Substitutions in a minibinder against a DUF2829 protein

The target was a DUF2829 domain-containing protein from Bacillales, possibly one domain of a longer chain. Its binding site combined helical surfaces with the loops beside them.

Target sequence: METVEYELCEKCEQAMVDAGVVGLTTEEMKEQQAEFDFGMAISFLKEGEKVARKGWNGKGMWIYLVRGTNIPKSNLRNEAALQIADSPLETVQINSHIDMKAADGSIVIGWLASQTDMLAEDWVLV

Starting binder, 66 residues: MSEIVEAIIDYLEKKFPDNPEFQKILKKMKTMTIDEIIEYIKSILDKVSAETKWALSNLLKLLKKQ

Here is the predicted structure of the unmutated complex.
């Protein structure tokens, strides 16, 4: 009988790898298009990663987190400035939000997750 | 700790040489029972980097099947 204990340790290690207990690095996840749930998508978003549903078919369409900021009121432009023109505050809070880079190259400010998006398990890193 | 779990931890140590957060977690798990590892992972999943969270989530799924 050869050294069964050593063989079992090697086979256990290989079986764990074969069973998909594989920790992928972030680079490997991008290369392999590893799929994850929305909870992981949020975790990646908070770290500055871009994520997409795999069903968005590589159309150059993804979401990303825009971190909130507090800016001088004078830095607002367009319609937002009009809403607070009479505010006594010198600054305005811009809350954190998620934007979408849409397939046509436009930016959708304030992407809203559908329940289908929140329950999806086909999120990938871009 | 079972030989299977120890082998998985050793594999993960080799896989993530540039993740010091994960290295510390893996070392700590070597001193734990399987039940302790499960509870430890649950307690830190929301506090670790996404890379570490992905690997720990997969490990947790495997451990719960045991």

All complexes were modelled and all outcomes computed, not measured. Each mutant was built on, and compared with, the best design so far, called the template. Substitutions always refer to the binder.

1. F16M and L62M replaced loop residue Phe16, which lay against target Gly23, Leu24 and Thr25, and helix 4 residue Leu62, which touched target Val21. According to the prediction, this mutant bound better than the starting design, and it became the template. Both methionines kept those partners, while binder Ile8 and Leu12 also reached Val21 and binder Lys15 lost its salt bridge to target Glu28. Closer packing around Val21 may explain the gain.

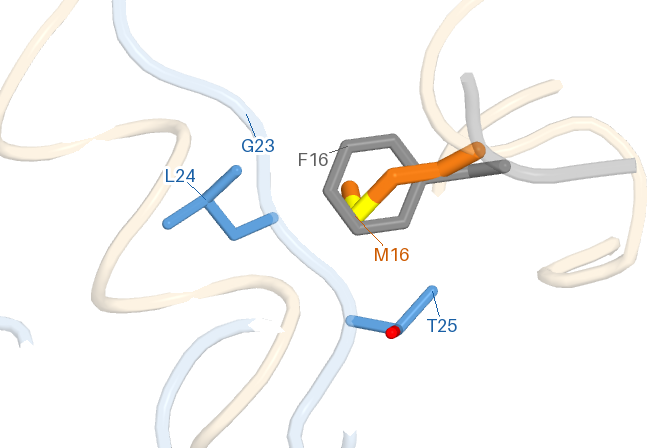
F16M beside target Gly23, Leu24 and Thr25, with the old side chain gray, the new one orange and target residues blue. Here and below, any dashes link polar atoms that lie close in one sampled model; the text counts only contacts that most of the models share.

2. K15L and K53P removed a helix 1 salt bridge to target Glu13 and a helix 4 lysine that touched target Met40 and hydrogen-bonded to Ser43. The mutant was expected to bind far less avidly than the template. No reliable complex emerged. Leucine cannot pair with a carboxylate, and proline probably disturbed the helix.

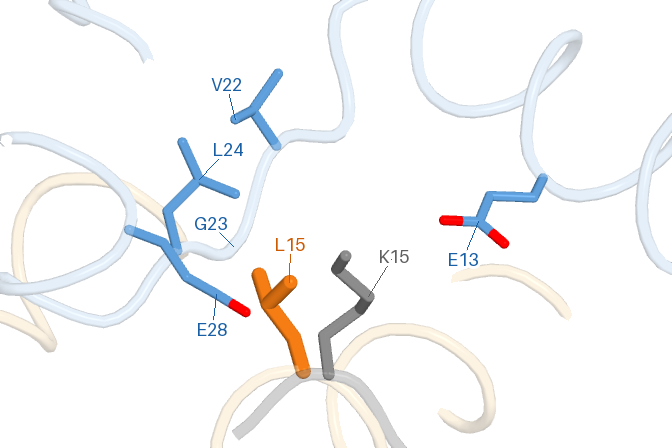
K15L, overlaid on the template's pose, near target Glu13, Gly23 and Glu28.

3. I8L and E51K changed Ile8, which rested on target Met16 and Val21, and Glu51, which met target Thr25 and hydrogen-bonded to the Thr26 backbone. With both applied, predicted binding was sharply reduced. The binder shifted, Leu8 only grazed target Ala19, and Lys51 touched Thr26 without the bond, plausibly because lysine cannot accept one.

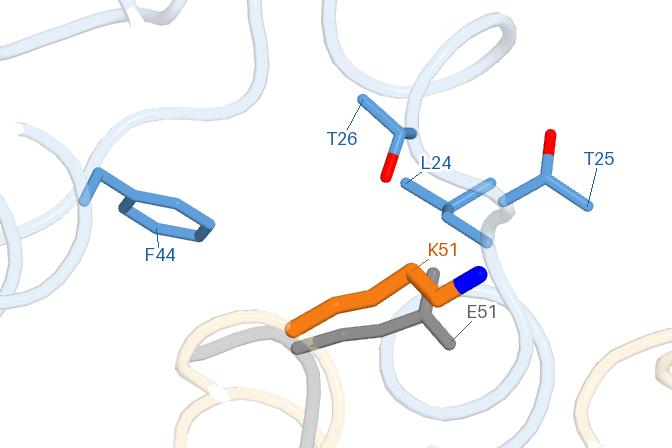
E51K beside target Leu24, Thr25 and Thr26.

4. E51Q and W54I altered the same glutamate and Trp54, which nestled among target Val22, Leu24, Met29, Ala34, Phe36 and Met40. By the prediction, the mutant bound far worse than the template. Its placement was uncertain. Isoleucine probably underfilled this hydrophobic pocket, though the lost charge could also have mattered.

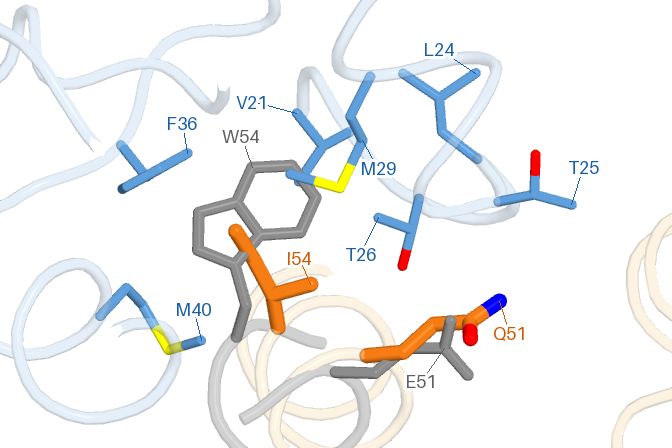
W54I and E51Q among target Leu24, Thr26, Met29, Phe36 and Met40.

5. L12F and A55N replaced Leu12 in helix 1, which touched target Val21, and Ala55 in helix 4, which skimmed target Val22 and Gly23. The mutant was expected to bind more avidly and became the template. Phe12 covered target Met16, Val21 and Gly23, Asn55 hydrogen-bonded to the target Leu24 backbone, and the binder's Lys15 paired with Glu28 again. Added burial, the new bond or both may have helped.

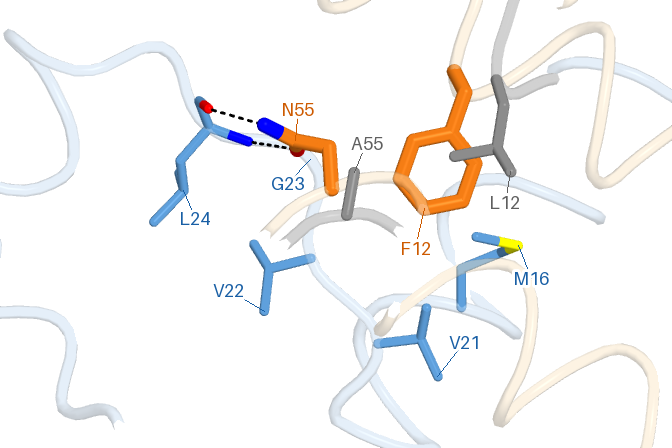
L12F and A55N around target Met16, Val21, Gly23 and Leu24.

6. K15M and A50F changed Lys15, which touched target Gly23 and paired with Glu28, and Ala50 in helix 4, which sat against target Ser43 and Phe44 with a backbone hydrogen bond to Glu47. Predicted binding fell steeply. The model found no dependable arrangement, perhaps because the ring crowded the target helix while methionine gave up the charge pair.

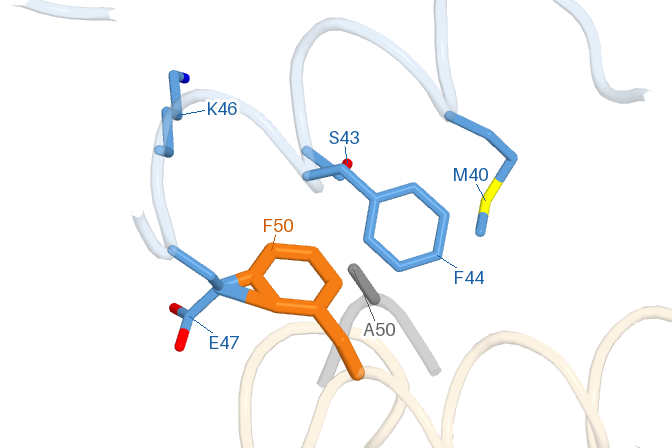
A50F beside target Ser43, Phe44 and Glu47.

7. K15S and K53H replaced the lysines that engaged target Gly23 and Glu28, and Met40 and Ser43, respectively. According to the prediction, the mutant bound worse than the template. Ser15 still touched Gly23 and His53 still touched Met40, but the salt bridge and the Ser43 hydrogen bond vanished, suggesting that lysine's long reach and charged tip were useful.

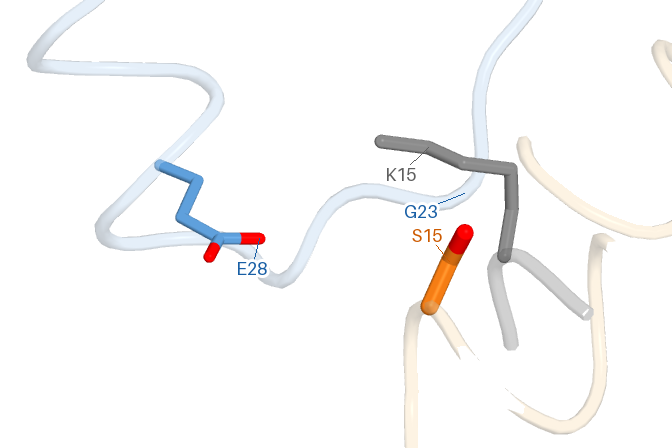
K15S near target Gly23 and Glu28.

8. Y11I and A50M changed Tyr11 in helix 1, which lay on target Glu13 and Met16 and hydrogen-bonded to the Gly23 backbone, and Ala50, beside target Ser43 and Phe44. The mutant was expected to bind far less avidly. Ile11 kept only Met16. Binder Met50 touched more of the target, but binder Lys53 lost Met40 and Ser43, so the added bulk may have displaced a useful neighbour.

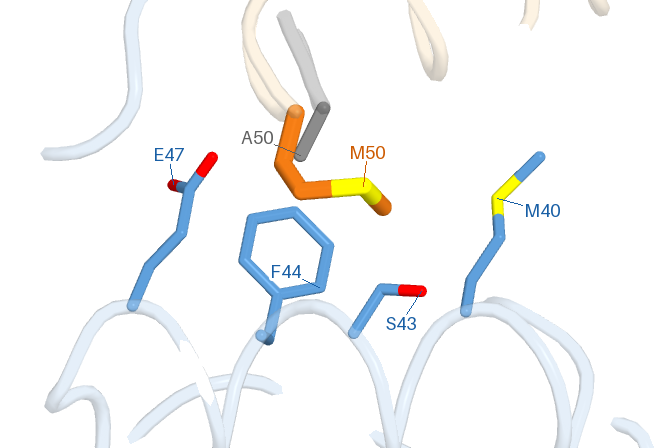
A50M against target Met40, Ser43, Phe44 and Glu47.

9. I4L and M16F altered Ile4 in helix 1, which had no consistent partner, and binder Met16, which touched target Leu24 and Thr25. Predicted binding was enhanced, and this mutant became the template. Leu4 reached target Ala15 and Ala19, and binder Ile8 also met Ala15. The restored Phe16 kept methionine's partners, so better helix 1 packing was a plausible, though not isolated, cause.

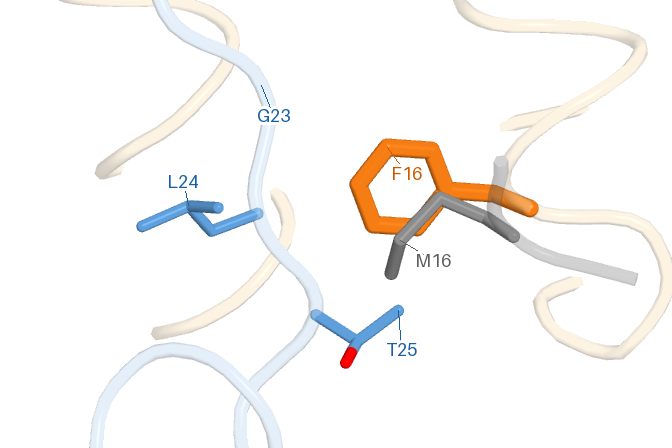
M16F beside target Gly23, Leu24 and Thr25.

10. K14N and W54M replaced Lys14 in helix 1, which touched target Cys9, and Trp54, in the pocket of target Val22, Leu24, Met29, Ala34 and Met40. The prediction had this mutant binding worse than the template. Asn14 made no lasting contact. Met54 touched Met29, Phe36 and Met40 but missed Val22, Leu24 and Ala34, apparently lacking the indole's breadth.

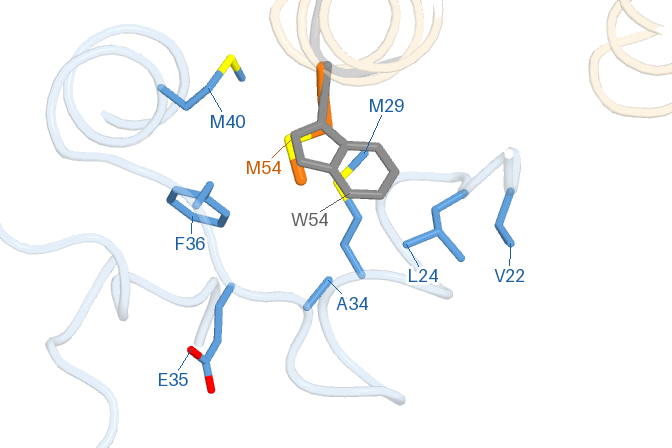
W54M among target Val22, Leu24, Met29, Ala34, Phe36 and Met40.

11. F16W and E51D changed Phe16, on target Leu24 and Thr25, and Glu51, which hydrogen-bonded to both the backbone and side chain of target Thr26. The mutant was expected to bind far less avidly. Both new residues kept those interactions, but binder Leu4 and Ile8 lost their hold on target Ala15. A larger ring or shorter acid may have tilted the binder.

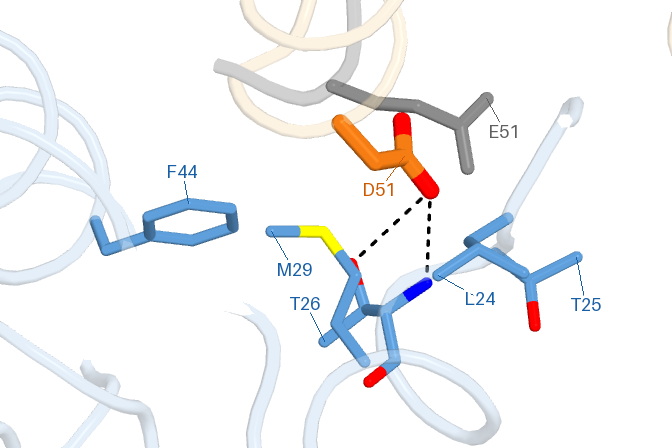
E51D beside target Thr25, Thr26 and Met29.

12. F16Y and N55T replaced the same phenylalanine and Asn55, which hydrogen-bonded to the target Leu24 backbone. With both applied, predicted binding was greatly reduced. Tyr16 formed its own bond to that backbone, but Thr55 merely brushed the loop and helix 1 lost packing. The new bond apparently did not compensate.

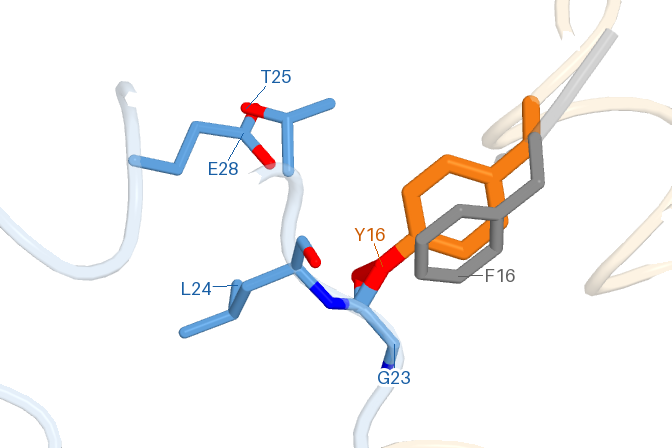
F16Y beside target Gly23, Leu24 and Thr25.

13. F16S and S49N changed Phe16, on target Leu24 and Thr25, and loop residue Ser49, which grazed target Glu47. According to the prediction, the mutant bound far worse than the template. Asn49 remained marginal, while Ser16 had no steady partner, making the missing hydrophobic cover the likelier cause.

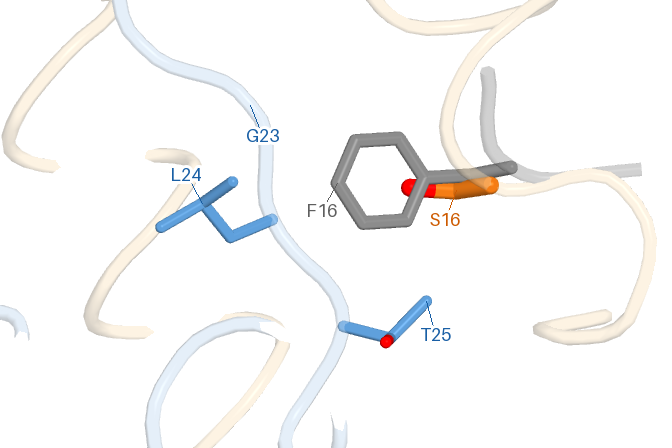
F16S near target Gly23, Leu24 and Thr25.

14. A50R and E51N altered Ala50, against target Ser43 and Phe44, and Glu51, bonded to target Thr26. The mutant was expected to bind far less avidly. No convincing complex formed in the model. Arginine was probably too large, even with target Glu47 nearby, and asparagine lacked glutamate's reach and charge.

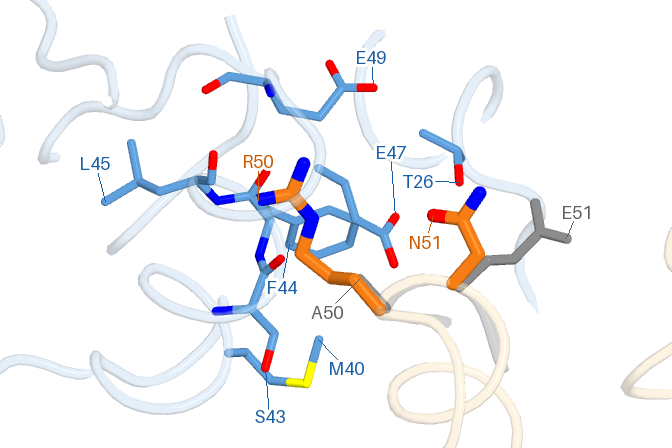
A50R and E51N, overlaid on the template's pose, near target Thr26, Ser43, Phe44 and Glu47.

15. A7G and S49P replaced Ala7 in helix 1, which lightly touched target Lys11, Cys12 and Ala15, and Ser49, at the edge of target Glu47. Predicted binding was reduced. Both positions stayed peripheral, while binder Trp54 and Asn58 lost target Val22. Local contacts explained little, although glycine can loosen a helix and proline constrains a loop.

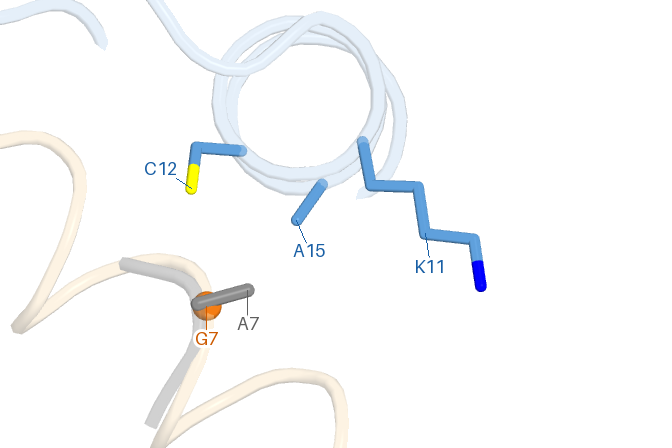
A7G near target Lys11, Cys12 and Ala15.

16. A50E and N55I changed Ala50, beside target Ser43, Phe44 and Glu47, and Asn55, bonded to the target Leu24 backbone. By the prediction, the mutant bound far worse than the template. It could not be placed reliably. Glutamate presumably added bulk and repulsion near Glu47, and isoleucine's side chain cannot hydrogen-bond.

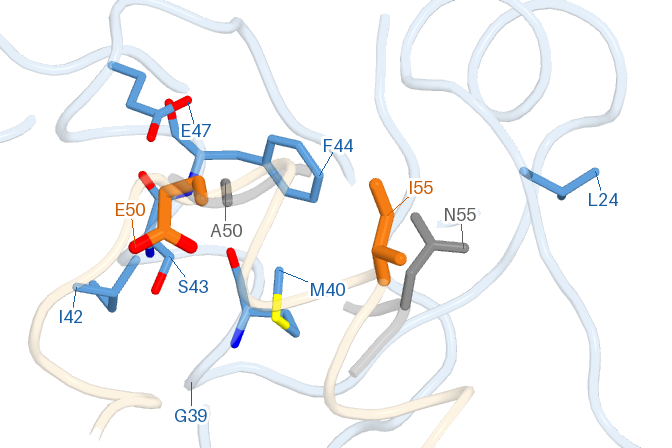
A50E and N55I, overlaid on the template's pose, near target Leu24, Ser43, Phe44 and Glu47.

The best design was mutant 9, carrying I4L, L12F, A55N and L62M, with position 16 back to phenylalanine. It was predicted to bind far better than the starting design, through a confidently modelled interface.

Final sequence: MSELVEAIIDYFEKKFPDNPEFQKILKKMKTMTIDEIIEYIKSILDKVSAETKWNLSNLLKMLKKQ

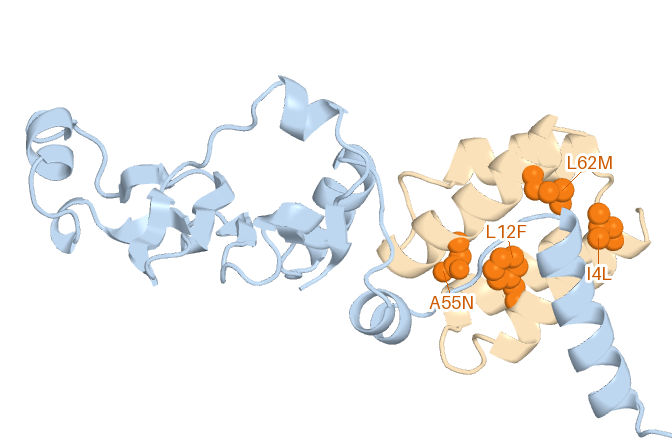
The final complex, with the target pale blue, the binder pale orange and side chains differing from the start as orange spheres.

The predictions favored hydrophobic cover over target Ala15, Met16, Ala19 and Val21, supplied by binder Leu4, Ile8, Tyr11, Phe12 and Met62. They favored tryptophan at binder position 54, in the pocket around target Leu24, Met29 and Met40, and phenylalanine or methionine at 16. The preferred polar partners were binder Glu51 for target Thr26, Asn55 for the Leu24 backbone, Lys53 for Ser43 and Lys15 for Glu28, with Asn58 bonding to the Val22 backbone.

Because substitutions came in pairs, these individual preferences remained inferences. The predictions argued most consistently against enlarging binder Ala50 or replacing Glu51. They also disfavored shrinking Trp54, removing the charge at 15 or the amide at 55, and introducing glycine or proline near the interface.